Scientist: The target is a DUF4398 domain-containing protein from Bdellovibrionota: MEMSLAQVAFLAAREAKAQTLAPGIFRKAEFYYLKAKSAYKRKYFNKAKQYAILSKKFSEKAEFIAIRKQTLENL

The starting design is a 92-residue minibinder: DDDDDDDDDDELYKEELEFINLLEKVVEKYSKANKKNRKFVKLLLKQIKMFKAVLKLLKDGDDDEIDELSVKRRKLMKNIVKNFRKLKKLSQ

Backbone model:
């Protein structure tokens, strides 16, 4: 469950162009997303869950920053 | 305590609330400038009110509800921003 939610949040951040608009926070989201995937593949499921929760948190923050920048840019 | 150890979440809540409050003020300004869009503006203001409620629940809420509320938050934000851009175009 946590891995699926982290993936959805990460893809949403990328769709909002957070890689460009919120690069620092987006890199944190990506770092923990990749760590979660690696831990899951290695069957370290508690660590994968922890990394996935962090990836989701940073992905949502990155998405918000990107959306805010796009919206405020066109006021 | 479900909210006692994460200042970063509290800062995000404040930033999201500040952003949505700014949008609310601009929506009200557009409503005063063009009364043809009043029904659309009422819908948008209702979505903004719902978004603020979801933010509060995410800050104070049960861990079991966080995933559902996160999905609701994302959907509302997307809809609000989409409708705000539409209102801006109608007001130009």
């Amino acid at each position: 469950m946590e891995m699926s939610l982290a993936q959805v949040a990460f893809l949403a951040a990328r769709e909002a162009k957070a890689q460009t608009l919120a690069p620092g926070i987006f890199r944190k989201a990506e770092f923990y997303y990749l760590k979660a995937k690696s831990a899951y593949k290695r069957k370290y499921f508690n660590k994968a869950k922890q990394y996935a929760i962090l990836s989701k948190k940073f992905s949502e923050k990155a998405e918000f920053i990107a959306i805010r920048k796009q919206t405020l840019e066109n006021l | 305590d479900d909210d006692d150890d994460d200042d970063d979440d509290d800062e995000l809540y404040k930033e999201e609330l500040e952003f949505i409050n700014l949008l609310e003020k601009v929506v009200e300004k557009y409503s005063k400038a063009n009364k043809k869009n009043r029904k659309f503006v009422k819908l948008l203001l209702k979505q903004i009110k719902m978004f603020k409620a979801v933010l509060k629940l995410l800050k104070d809420g049960d861990d079991d509800e966080i995933d559902e509320l996160s999905v609701k938050r994302r959907k509302l934000m997307k809809n609000i921003v989409k409708n705000f851009r539409k209102l801006k175009k109608l007001s130009q």

How does it sit?

Colleague: The structures and binding outcomes here all come from computation, not measurement. The binder's first helix lays Leu12 and Phe19 against the target's Phe64. From its third helix, Arg74 pairs with the target's Glu60 and Glu63, while Phe84 rests on the target's Thr71 and Leu75.

Scientist: What is the predicted effect of arginine in place of the binder's Lys78?

Colleague: Improvement. In the third helix, lysine only grazes the target's Glu15 and Glu63, whereas arginine forms salt bridges with both, probably helped by its longer reach and broad charged tip. This becomes the current lead.

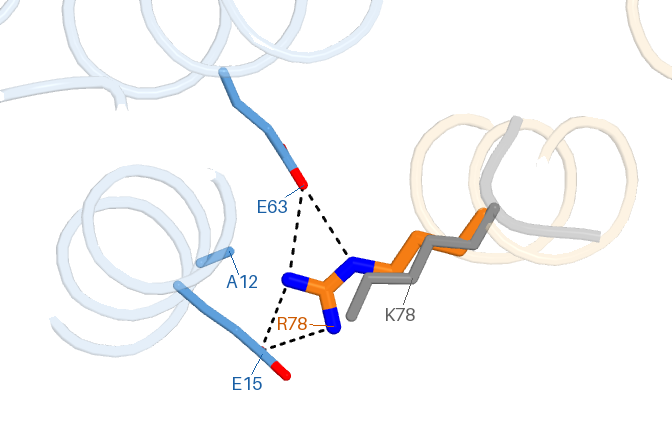
Arginine (orange) in place of Lys78 (gray), with the target's Ala12, Glu15 and Glu63 (blue). These views use one predicted model apiece and draw its polar contacts as dashes; the discussion ignores those that don't recur across predictions.

Scientist: Does the binder lose affinity with aspartate in place of Glu15, valine in place of Leu22 and arginine in place of Lys88?

Colleague: Yes, predicted affinity falls sharply. The shorter Asp15 loses the salt bridge to the target's Arg68, a plausible cause, though the changes come together. Position 22 stays marginal, and Arg88 keeps the hydrogen bond to the target's Asn74 backbone.

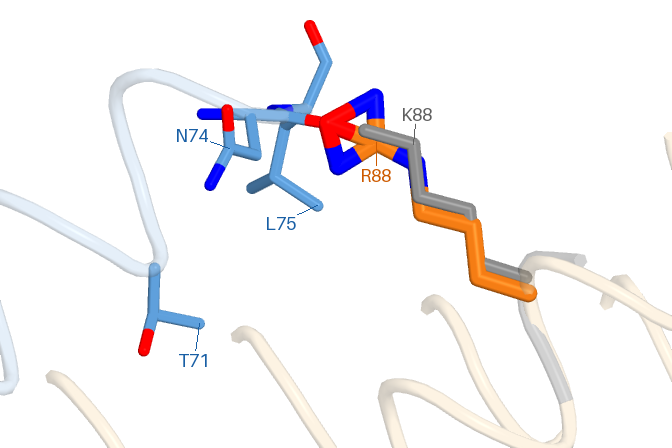
Arginine in place of Lys88, with the target's Thr71, Asn74 and Leu75.

Scientist: Is binding gained or reduced with tyrosine in place of Phe84?

Colleague: Reduced, in the prediction. Either ring lies against the target's Thr71 and Leu75, so the added hydroxyl may suit that patch poorly. The binder's Asp9 also loses its distant salt bridge to the target's Lys57.

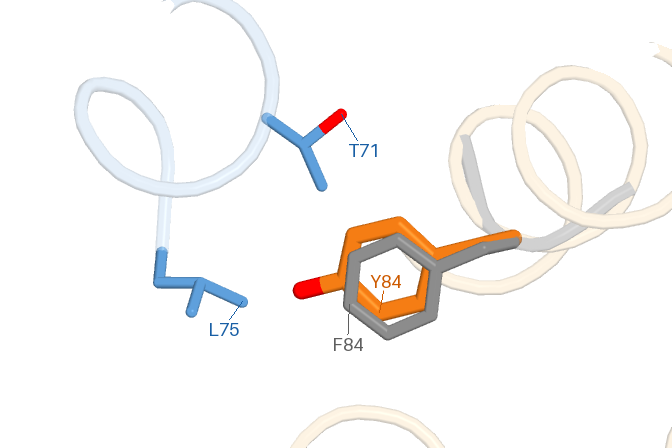
Tyrosine in place of Phe84, with the target's Thr71 and Leu75.

Scientist: How would you classify glutamine in place of Glu15, arginine in place of Ser70 and phenylalanine in place of Arg74?

Colleague: Strongly detrimental to modelled affinity. Gln15 has a hydrogen bond to the target's Arg68 instead of a salt bridge. Arg70 puts positive charge beside the target's Lys56, where serine made a hydrogen bond. Phe74 touches the target's Glu60 and Glu63 but cannot balance their charge. Any of these could contribute.

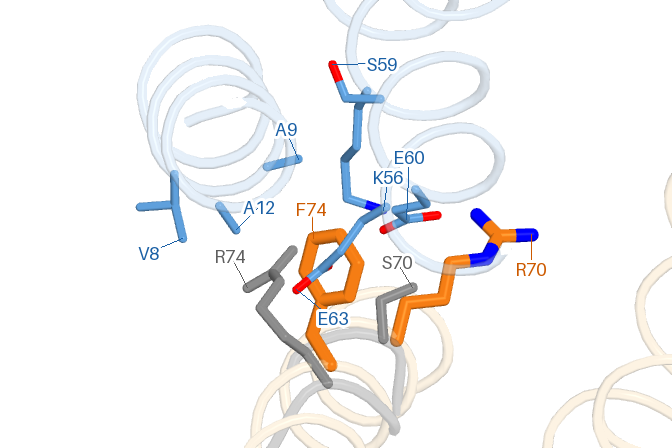
Phenylalanine in place of Arg74 and arginine in place of Ser70, with target residues including Lys56, Glu60 and Glu63.

Scientist: Is binding better with tyrosine in place of Phe19, or not?

Colleague: It's predicted to be worse. The ring still meets the target's Phe64, Arg68, Thr71 and Leu72, and adds a hydrogen bond to Thr71. However, the binder's Phe84 loses contact with that threonine, so the new bond may come at the expense of packing.

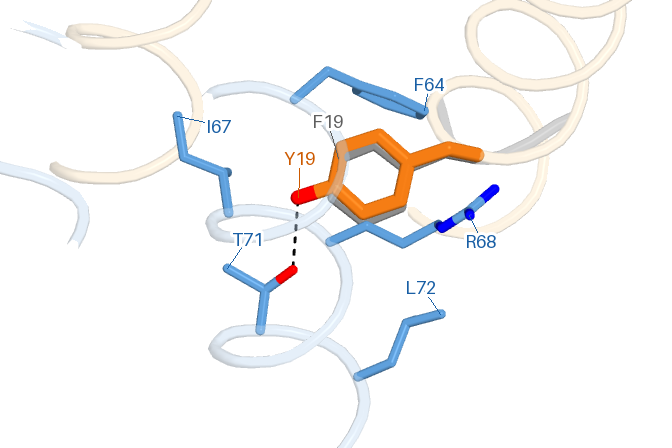
Tyrosine in place of Phe19, with the target's Phe64, Arg68, Thr71 and Leu72.

Scientist: Would you expect phenylalanine in place of Asp5 to destabilise the complex?

Colleague: No, it is likely stabilised. Aspartate, in the binder's N-terminal loop, has no lasting contact. Phenylalanine settles against the target's Gln50, Ile53 and Leu54, and its backbone hydrogen-bonds to Lys57. The binder's Asp4 also engages the target's Lys28 and Tyr32. Covering nonpolar surface probably anchors the loop. This is now the current lead.

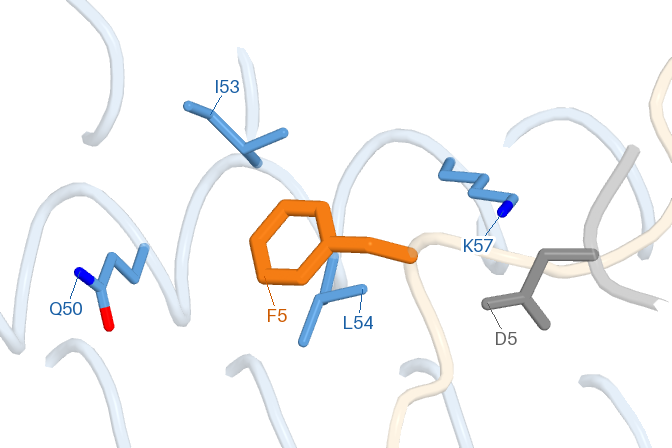
Phenylalanine in place of Asp5, the old binder overlaid on the new pose, with the target's Gln50, Ile53, Leu54 and Lys57.

Scientist: Give me a word for the modelled effect of methionine in place of Arg78.

Colleague: Decline. Uncharged methionine gives up the salt bridges to the target's Glu15 and Glu63 and a hydrogen bond to its Ala12 backbone, merely brushing Glu63 and Ile67. Taken with lysine, this suggests the site wants a positive charge that can reach those acids.

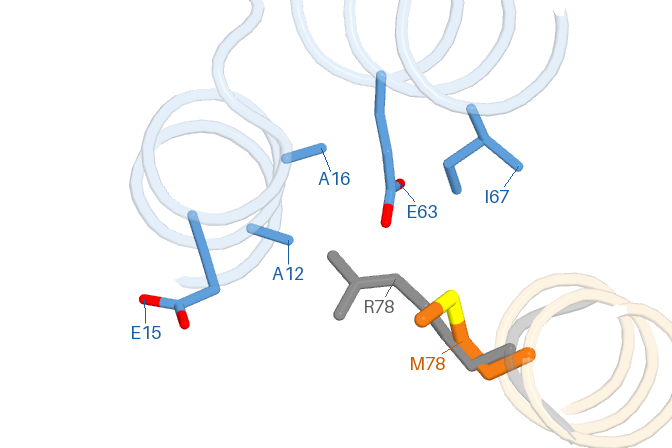
Methionine in place of Arg78, with target residues including Ala12, Glu15, Glu63 and Ile67.

Scientist: Is affinity lost with aspartate in place of Phe5, tyrosine in place of Leu12 and methionine in place of Ile66?

Colleague: Yes, a large loss is predicted. The contacts of the binder's Phe5 vanish, along with Asp4's grip on the target's Lys28 and Tyr32. Tyr12 keeps leucine's contacts and adds a hydrogen bond to the target's Glu60 backbone, while position 66 hardly participates. Losing the loop anchor probably explains part of it.

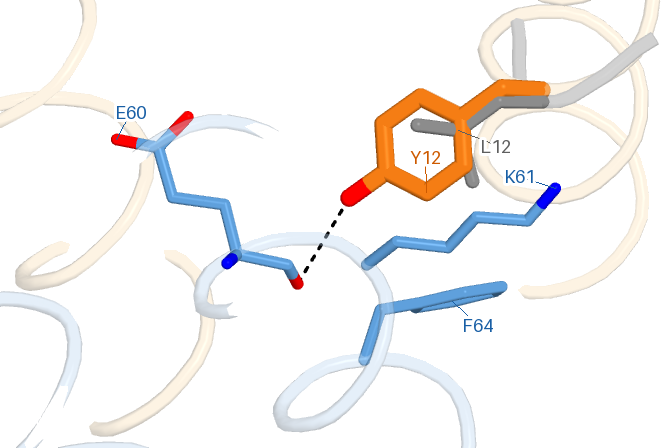
Tyrosine in place of Leu12, with the target's Glu60, Lys61 and Phe64.

Scientist: Does histidine in place of Asp7 raise or reduce binding?

Colleague: Neither; predicted binding is about the same. This loop aspartate leans on the target's Lys57 and pairs with Lys61, while histidine only skims them. That salt bridge seems dispensable, so the current lead keeps Asp7 without apparently depending on it.

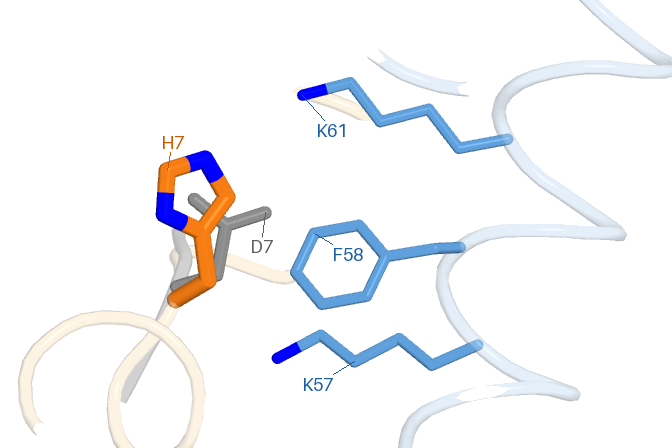
Histidine in place of Asp7, with the target's Lys57, Phe58 and Lys61.

Scientist: Enhancing, neutral or detrimental: tryptophan in place of Asp9, tyrosine in place of Arg74 and histidine in place of Lys88?

Colleague: Highly detrimental, by prediction. Trp9 trades the salt bridge to the target's Lys57 for packing. Tyr74 leaves the target's Glu60 and Glu63 for Val8 and Ala12, while His88 keeps the backbone hydrogen bond. The lost charge pairs are likely culprits, but the binder's Asp4 loses contacts too.

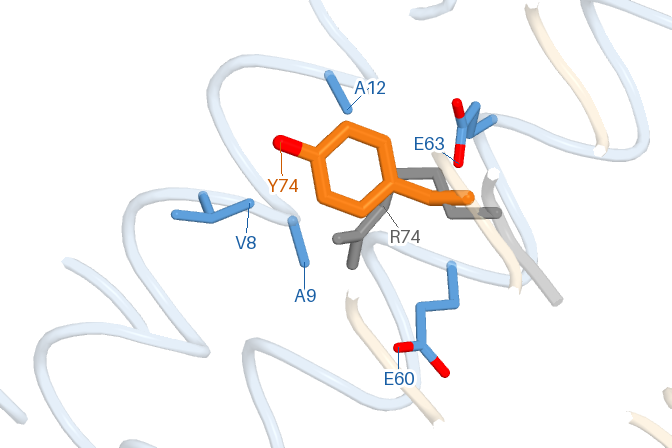
Tyrosine in place of Arg74, with target residues including Val8, Ala12, Glu60 and Glu63.

Scientist: Is binding better with isoleucine in place of Lys88?

Colleague: Not better; essentially unchanged in the model. Isoleucine drops the hydrogen bond to the target's Asn74 backbone and finds no stable partner. That bond, at the interface's edge, is perhaps too exposed to water to contribute much.

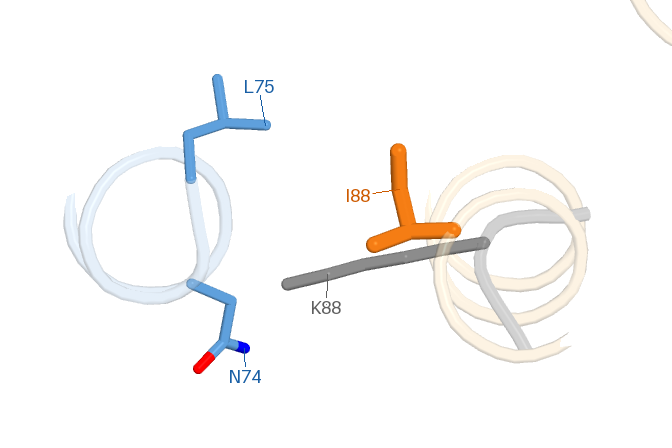
Isoleucine in place of Lys88, with the target's Asn74 and Leu75.

Scientist: Would phenylalanine in place of both Asp7 and Leu12, with leucine in place of Met77, destabilise the complex?

Colleague: No, it is expected to be more stable. Phe7 gives up a salt bridge but lies against the target's Lys57, Phe58 and Lys61. Phe12 adds the target's Glu60 to its contacts with Lys61 and Phe64, while Leu77 keeps Ile67 and leaves Phe64. Rings can pack well along lysine's hydrocarbon stem, which may outweigh the contacts the binder's Asp4 loses. No single change can take the credit, and all carry into the current lead.

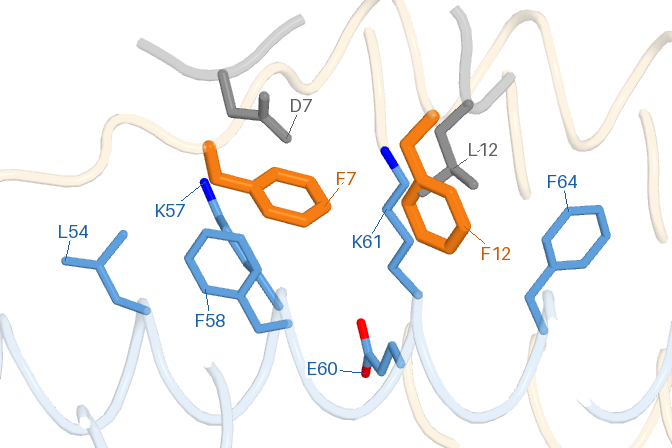
Phenylalanine in place of Asp7 and Leu12, with target residues including Lys57, Phe58, Glu60, Lys61 and Phe64.

Scientist: What effect is predicted for leucine in place of Glu11?

Colleague: None, roughly. This first-helix position loses its salt bridge to the target's Lys61, which leucine scarcely reaches. The binder's Glu15 also parts from the target's Arg68, so neither pairing looks essential here.

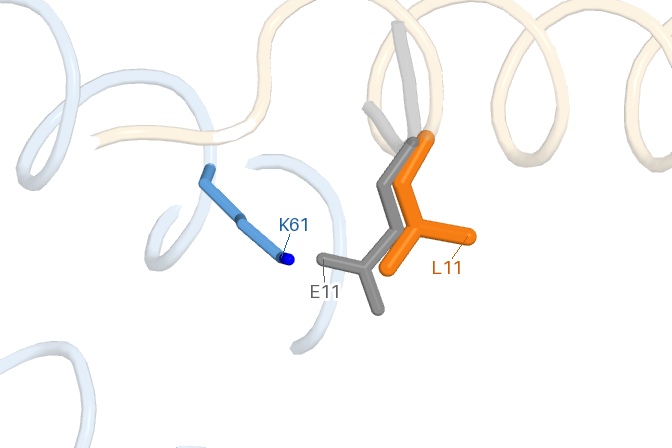
Leucine in place of Glu11, with the target's Lys61.

Scientist: Does the candidate with glutamine in place of Phe84 lose affinity?

Colleague: Yes, heavily, in the prediction. Glutamine hydrogen-bonds to the target's Gln70 and Thr71 but abandons Leu75, and the binder shifts position. As with tyrosine, a more polar side chain seems a poor substitute for the plain ring.

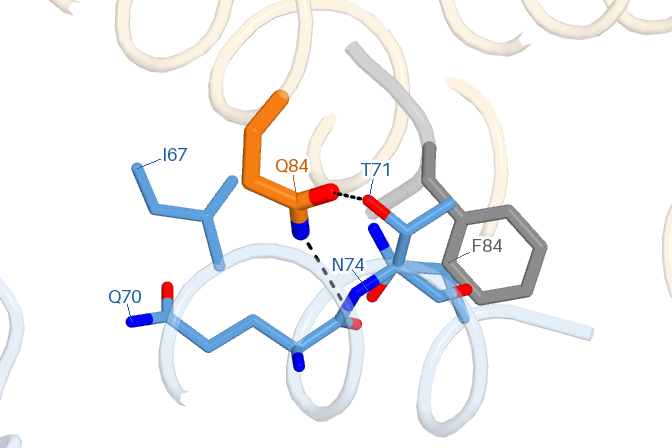
Glutamine in place of Phe84, the old binder overlaid on the new pose, with the target's Ile67, Gln70, Thr71 and Asn74.

Scientist: Is binding gained or reduced with tryptophan in place of both Phe12 and Glu16, plus glutamine in place of Leu23?

Colleague: Greatly reduced, as modelled. Trp12 retains only the target's Lys61, while Trp16 spreads from Phe64 onto Ile25, Lys61 and Ile65. Position 23 stays peripheral. The binder moves and its Phe19 leaves the target's Phe64, suggesting that the bulky rings together crowd this face.

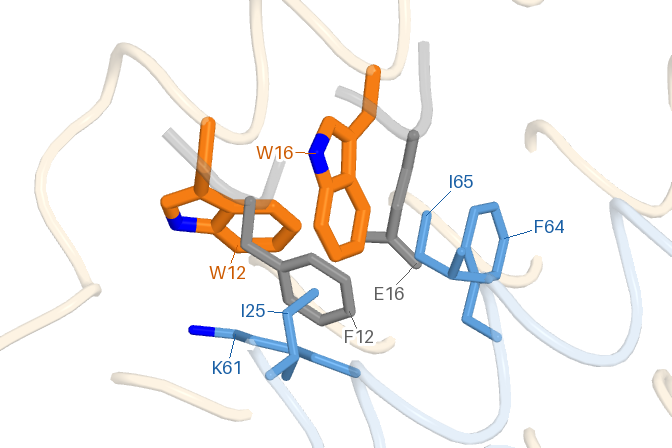
Tryptophan in place of Phe12 and Glu16, the old binder overlaid on the new pose, with the target's Ile25, Lys61, Phe64 and Ile65.

Scientist: How would you classify glycine in place of Asp4?

Colleague: Neutral for predicted affinity. In the current lead this loop aspartate only brushes the target's Tyr32, so there is probably little to lose when glycine makes no contact.

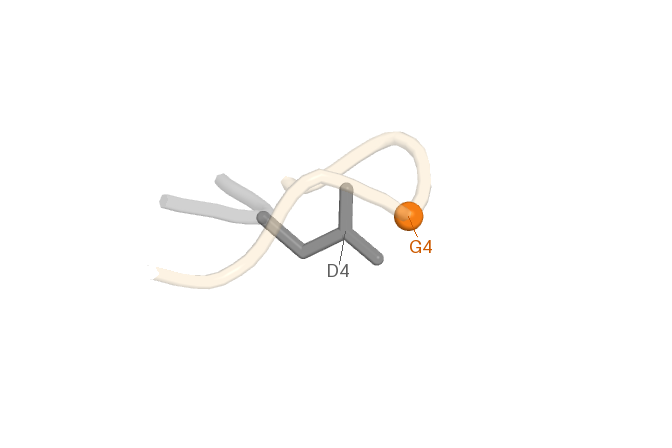
Glycine in place of Asp4, the old binder overlaid on the new pose, with no target residue near enough to draw.

Scientist: Is binding better with alanine in place of Lys88, or not?

Colleague: It's predicted to be much the same. Alanine lets go of the target's Asn74 and Leu75, again suggesting that this position adds little.

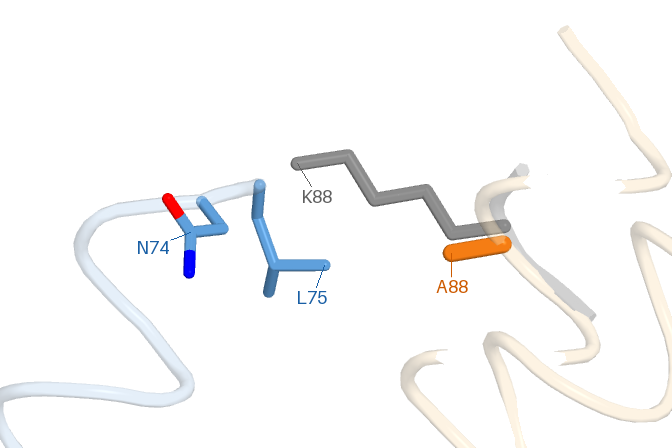
Alanine in place of Lys88, with the target's Asn74 and Leu75.

Scientist: Which design comes out best overall?

Colleague: The one carrying Phe5, Phe7, Phe12, Leu77 and Arg78, predicted to bind far better than the start: DDDDFDFDDDEFYKEELEFINLLEKVVEKYSKANKKNRKFVKLLLKQIKMFKAVLKLLKDGDDDEIDELSVKRRKLLRNIVKNFRKLKKLSQ

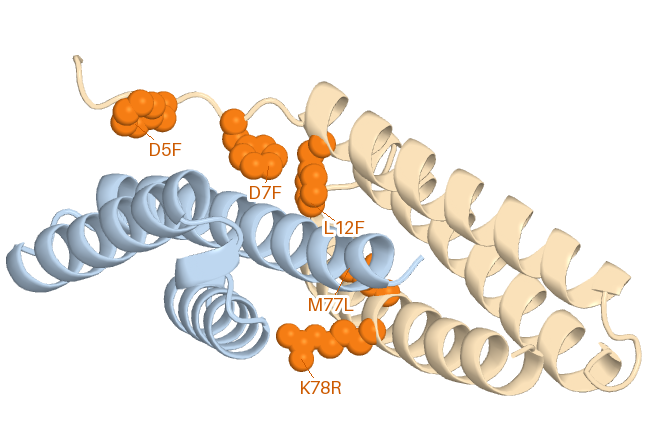
The final complex, target pale blue and binder pale orange, with side chains that differ from the start as orange spheres.

Scientist: So what does this target want from a binder?

Colleague: The predictions favor nonpolar rings along its helical surface. The binder's Phe5 anchors the loop, finally lying against the target's Lys28 and Phe58. Phe7 and Phe12 extend the packing toward the target's Phe64, though their support comes from a combined change. At binder positions 19 and 84, phenylalanine beats tyrosine.

The target's acidic patch of Glu15, Glu60 and Glu63 favors arginine at binder position 78 and probably 74, which is only changed alongside others. Binder positions 4, 11 and 88 look tolerant. The predictions argue against trading ring packing for hydrogen bonds and, less certainly, against paired tryptophans at 12 and 16 or positive charge beside the target's Lys56.